Substitutions in a minibinder modelled against a Massilia ribosomal subunit interface protein

Target, the ribosomal subunit interface protein from Massilia, or possibly one domain of it: MQIQLNSDNRITGSPELLERVQADLEHELKHVASAITRVEVHLNDVNGAKGGEADKRCLLEARIKGAQPVAVESRAATIEQAISTAAGQLSRAIKTNLGKSDTAEKRGASIRHLRPDDEGE

Starting minibinder, 92 residues: SINNLKDENDFFFYGRVARVRLNSYLEDPEDAVTSAEQIYRFFLILLRRFEEYMEKNDASEKFKREYRILKEYRDMAYEAYLEEKAAKEAAQ

The site lies mainly on the target's strands, where H42 and L59 sit among charged residues such as R38, E40, R57, E61, R63 and E73. The binder meets this surface with its first helix, the following loop and Q38 of its second helix. All structures and outcomes described here are computed, and none is a laboratory measurement. Each mutant is built from and compared with the reference, the best design up to that point, which is initially the starting minibinder.

The first mutant changes V to Q at position 17 and is predicted to bind much worse. In the reference, V17 on the first helix packs against target H42, whereas the mutant has no reliable placement on the target. A longer, polar side chain probably fits poorly where a compact hydrophobic one meets the histidine ring.

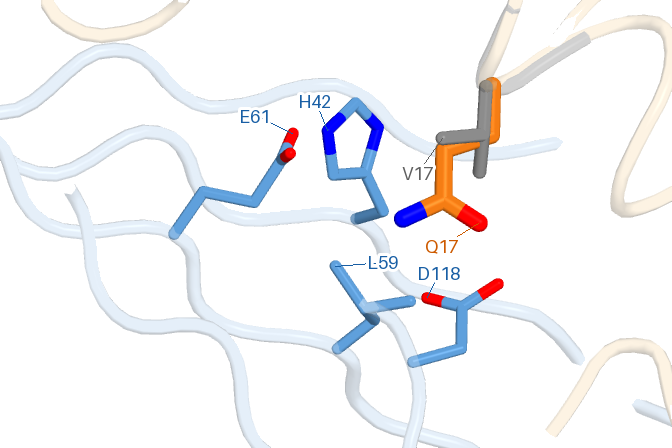
V to Q at position 17, overlaid on the reference pose near target H42, L59 and E61, with the old side chain gray, the new one orange and target residues blue. Each close-up shows one of several predicted models, with close polar atoms joined by dashes; a bond that most other predictions lack is treated as absent in the text.

With F to E at position 13, predicted binding is far worse. F13, also on the first helix, lies against target H42, N44, R57 and L59. Glutamate could in principle pair with R57, but no dependable complex emerges, suggesting that a charge cannot replace the ring's broad nonpolar surface.

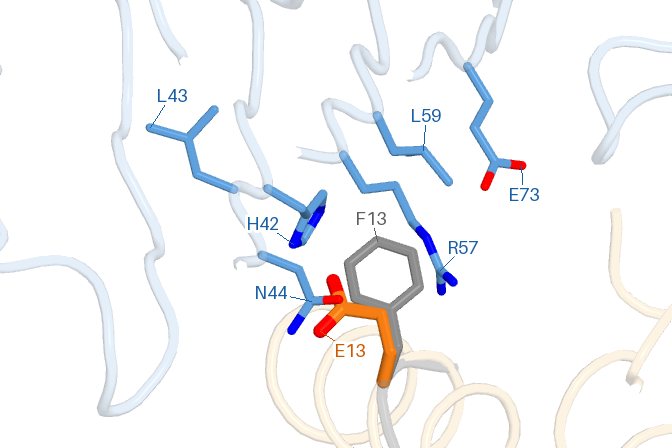
F to E at position 13, overlaid on the reference pose near target H42, N44, R57 and L59.

Substituting V to A at position 17 gives a design predicted to bind much worse, with an uncertain pose. Alanine is nonpolar but probably too short to preserve the packing on target H42. Together with the glutamine mutant, this implies that both size and chemistry matter here.

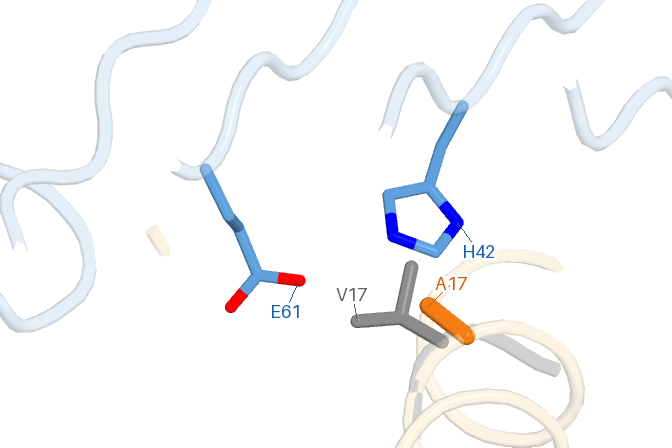
V to A at position 17, overlaid on the reference pose near target H42 and E61.

F to Y at position 13 is predicted to bind far worse. The ring is retained and only a hydroxyl is added, yet the binder no longer docks convincingly. The patch around target H42 and L59 may lack room or a partner for a polar group.

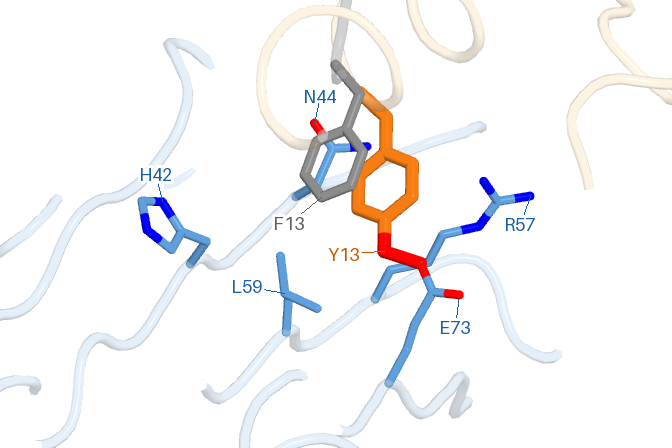
F to Y at position 13, with target H42, N44, R57, L59 and E73.

The next mutant combines Y to R at position 14 with V to T at position 17, and is predicted to bind much worse. In the reference, Y14 on the first helix hydrogen-bonds to target E73 and V17 packs on target H42; the mutant has no trustworthy pose. Threonine keeps valine's shape but adds polarity, while arginine removes an aromatic ring, and either could be responsible.

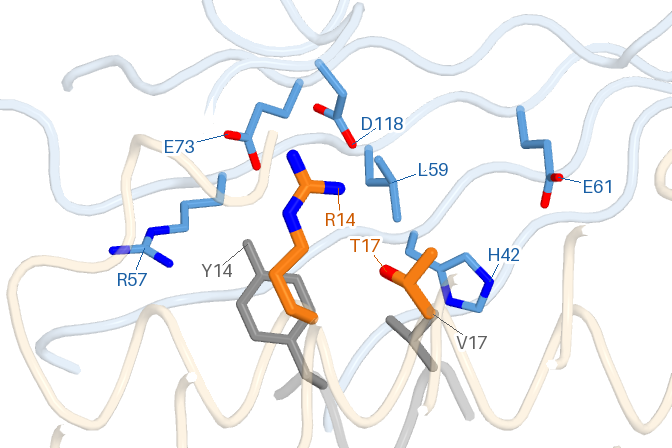
Y to R at position 14 and V to T at position 17, with target H42, L59, E61 and E73.

Pairing R to H at position 21 with V to Y at position 33 makes predicted binding far worse. R21 on the first helix forms a salt bridge with target E61, and V33 in the loop nestles against target R38, E40, E61, A62 and R63. The mutant's placement is unresolved. Histidine is shorter and mostly uncharged, and tyrosine may crowd the valine site, but their effects cannot be separated.

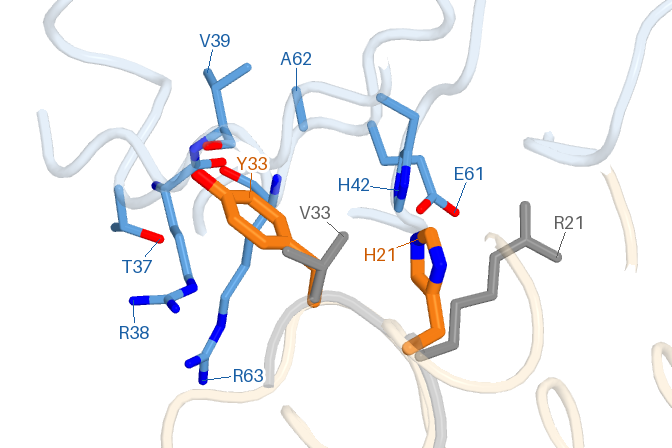
R to H at position 21 and V to Y at position 33, overlaid on the reference pose near target R38, H42, E61 and R63.

R to A at position 16 is predicted to bind much worse. R16 reaches from the first helix to pack on target S7 and D8 and hydrogen-bond to the S7 backbone. Alanine cannot span that distance, and no convincing pose remains, so this long side chain may anchor one edge of the interface.

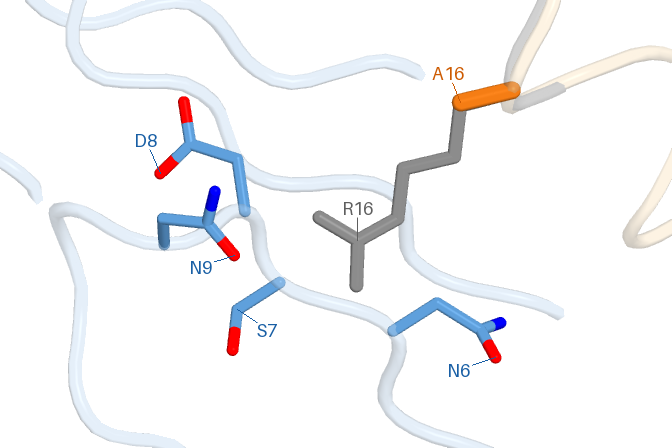
R to A at position 16, overlaid on the reference pose near target N6, S7 and D8.

A mutant carrying R to L at position 74 and E to A at position 83 is predicted to bind better. Both positions are on the third helix, and neither touches the target consistently before or after. The pose shifts and binder V17 gains packing on target L59. Any effect is presumably indirect and cannot be assigned to either substitution alone. Both are kept in the new reference.

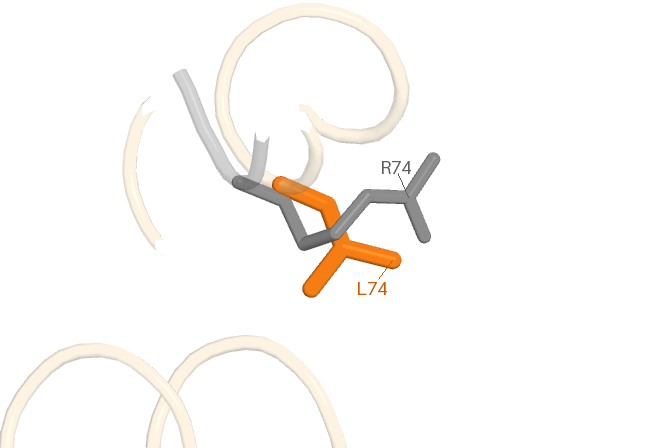
R to L at position 74, with no target residue close enough to be drawn.

For S to N at position 24, the prediction is much better binding. Serine on the first helix only grazes target Q4 and E40, while asparagine hydrogen-bonds to both. Its longer amide, which can donate and accept hydrogen bonds, appears well matched to this polar patch. Although binder R16 loses its packing on target S7, this mutant becomes the reference.

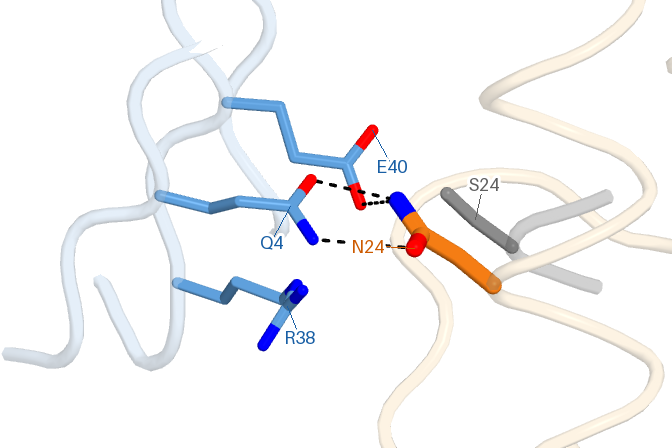
S to N at position 24, with target Q4, R38 and E40.

T to Y at position 34 is predicted to bind far better. Threonine in the loop makes only marginal contact with target E61 and P69. Tyrosine packs on both and hydrogen-bonds to E61, probably filling space that was poorly used. The pose moves and binder V33 loses contact with target A62. Y34 is carried forward along with L74, A83 and N24.

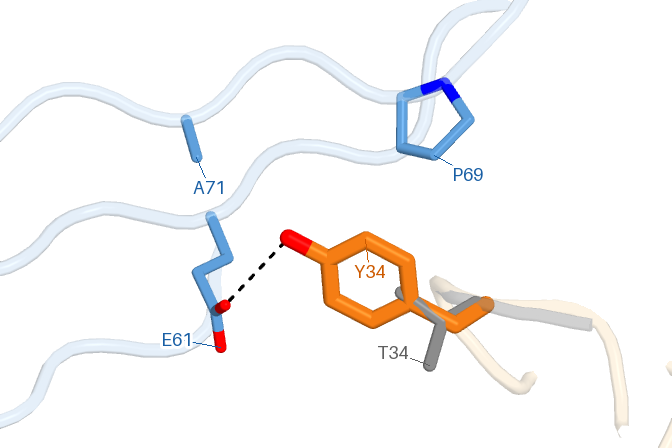
T to Y at position 34, with the earlier binder overlaid on the new pose near target E61, P69 and A71.

R to K at position 48 leaves predicted binding about the same. Neither side chain on the second helix holds a lasting target contact, and the charge is conserved. The pose shifts and the binder S1 backbone hydrogen-bonds to target E73, without evident benefit. The reference is unchanged.

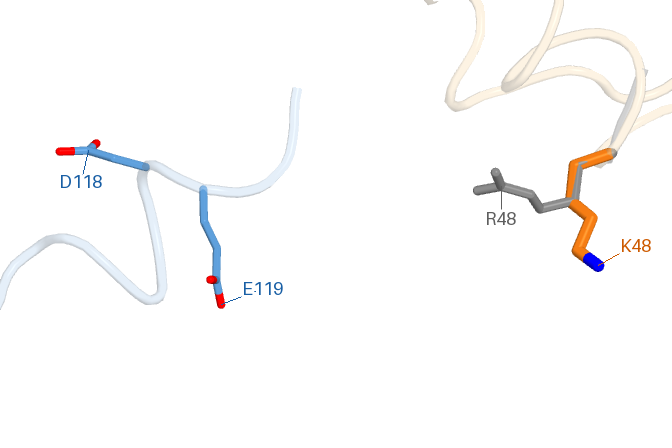
R to K at position 48, with target D118 and E119.

With D to E at position 31, the design is predicted to bind about as well as the reference. D31 in the loop forms salt bridges with target R38 and R63 and a backbone hydrogen bond to R63. In a shifted pose, glutamate keeps only the backbone bond, and binder A32 adds its own to R63. The salt bridges seem dispensable or compensated, and the substitution is not adopted.

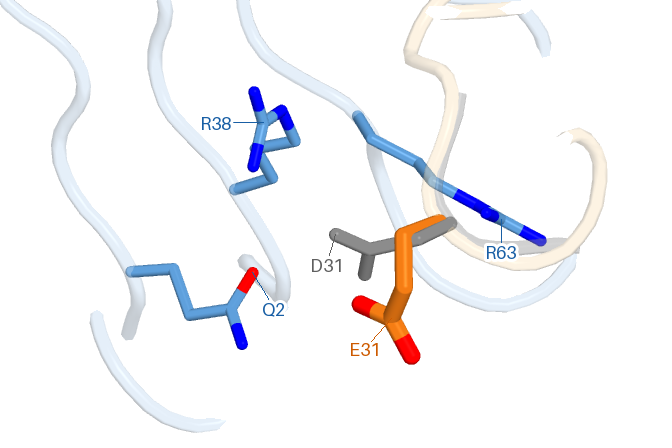
D to E at position 31, with target Q2, R38 and R63.

Combining D to N at position 31 with K to L at position 88 also has little effect on predicted binding. The pose shifts, and the neutral N31 loses the salt bridges but retains the backbone bond to target R63. Position 88, on the third helix, has no persistent contact either way. The backbone at position 31 may therefore matter more than the charge. Neither substitution is kept.

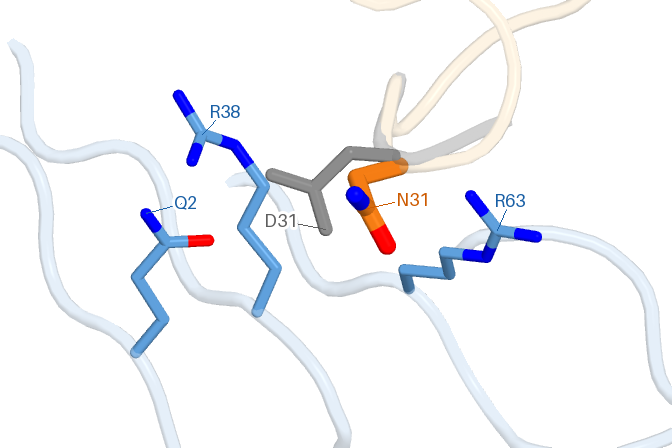
D to N at position 31, with target Q2, R38 and R63.

Y to F at position 34 is predicted to bind comparably. Phenylalanine gives up the hydrogen bond to target E61 but still packs on E61 and P69, pointing to the ring as the useful part of tyrosine. As the pose shifts, binder S1 gains a backbone bond to target E73 and binder N9 loses its bond to target N44. Y34 stays in the reference.

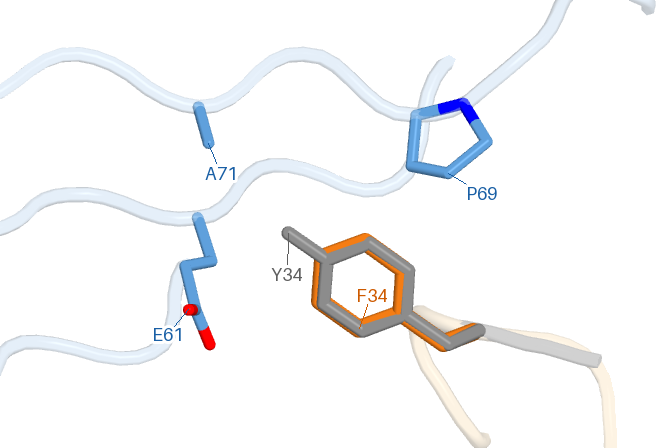
Y to F at position 34, with target E61, P69 and A71.

A mutant with R to Q at position 21 and N to R at position 24 is predicted to bind much worse. The salt bridge to target E61 and the hydrogen bonds to target Q4 and E40 disappear, and neither new residue finds a stable partner. The binder also moves, and its V33 loses packing on target E40 and R63. Lost charge at 21, excess length at 24, or both could explain this.

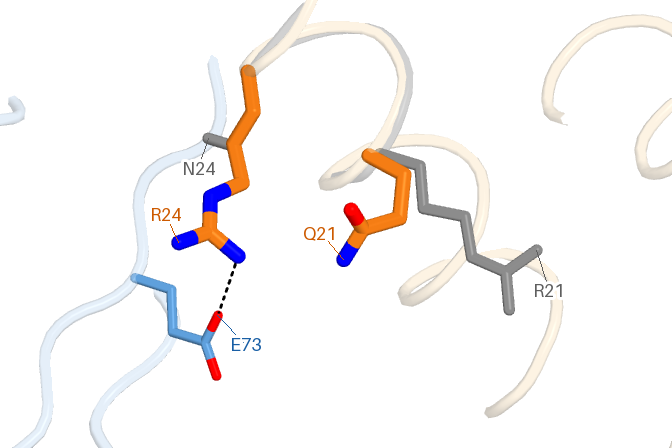
R to Q at position 21 and N to R at position 24, with the earlier binder overlaid on the new pose and target E73 drawn.

After Y to V at position 34, predicted binding is far worse. Valine still packs on target P69 but no longer reaches E61. Contacts gained by binder S1 with target E73 and binder V33 with target A62 do not compensate. Like the original threonine, a short branched side chain seems unable to cover what a ring covers.

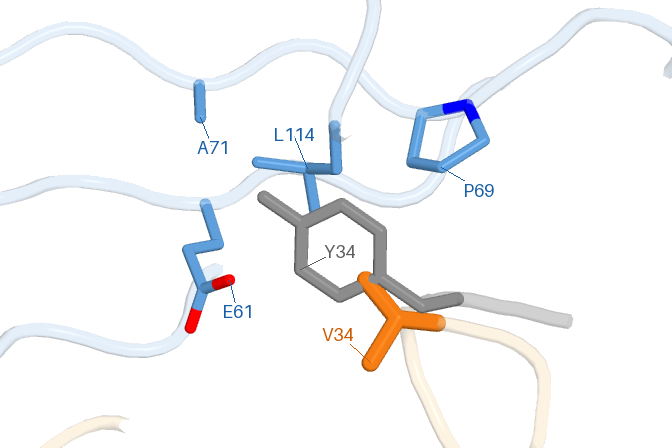
Y to V at position 34, with target E61, P69 and A71.

Y to N at position 40 is predicted to bind much as the reference does. This second-helix position has no regular target contact with either residue, which probably explains the tolerance. The pose shifts and binder S1 again makes its backbone bond to target E73. The substitution is not retained.

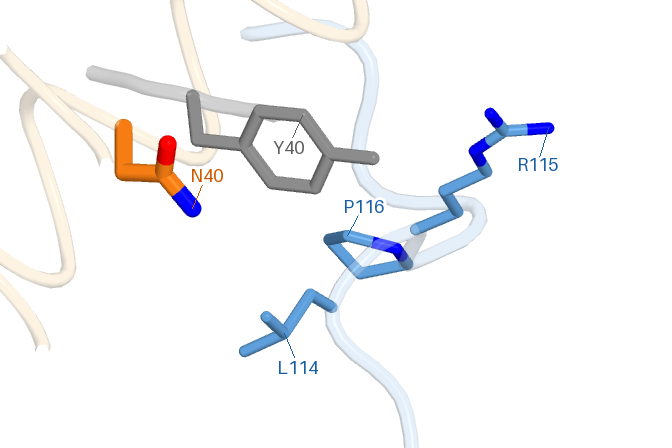
Y to N at position 40, with target L114, R115 and P116.

The best design overall carries S to N at position 24, T to Y at position 34, R to L at position 74 and E to A at position 83. It is predicted to bind far better than the starting minibinder, and its interface is modelled with confidence.

Final sequence: SINNLKDENDFFFYGRVARVRLNNYLEDPEDAVYSAEQIYRFFLILLRRFEEYMEKNDASEKFKREYRILKEYLDMAYEAYLAEKAAKEAAQ

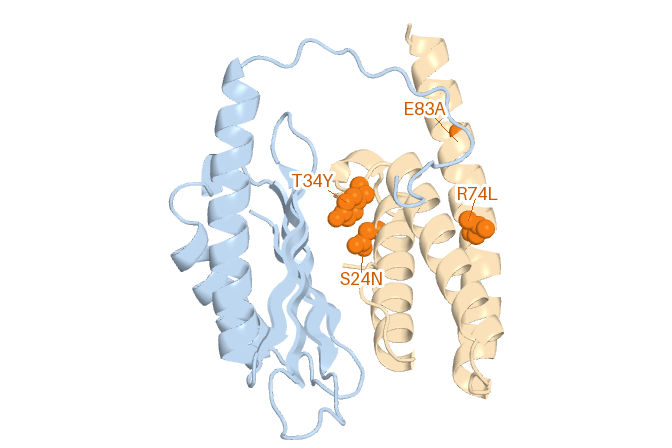
The final complex, with the target pale blue, the binder pale orange and side chains that differ from the start as orange spheres.

For this target, the predictions favor a nonpolar center over H42 and L59, supplied by phenylalanine at binder position 13 and valine at 17. Around it they favor arginine at 16 reaching target D8, asparagine at 24 bonding to target Q4 and E40, and an aromatic ring at 34 covering target E61 and P69. Binder Y14 at target E73, R21 at target E61 and V33 against target R38, E40 and R63 also appear worth preserving, although each is changed only alongside another residue. Position 31 accepts aspartate, glutamate or asparagine with its backbone bond to target R63 intact. The predictions disfavor added polarity at 13 and 17, truncation to alanine at 16 and 17, and short branched side chains at 34.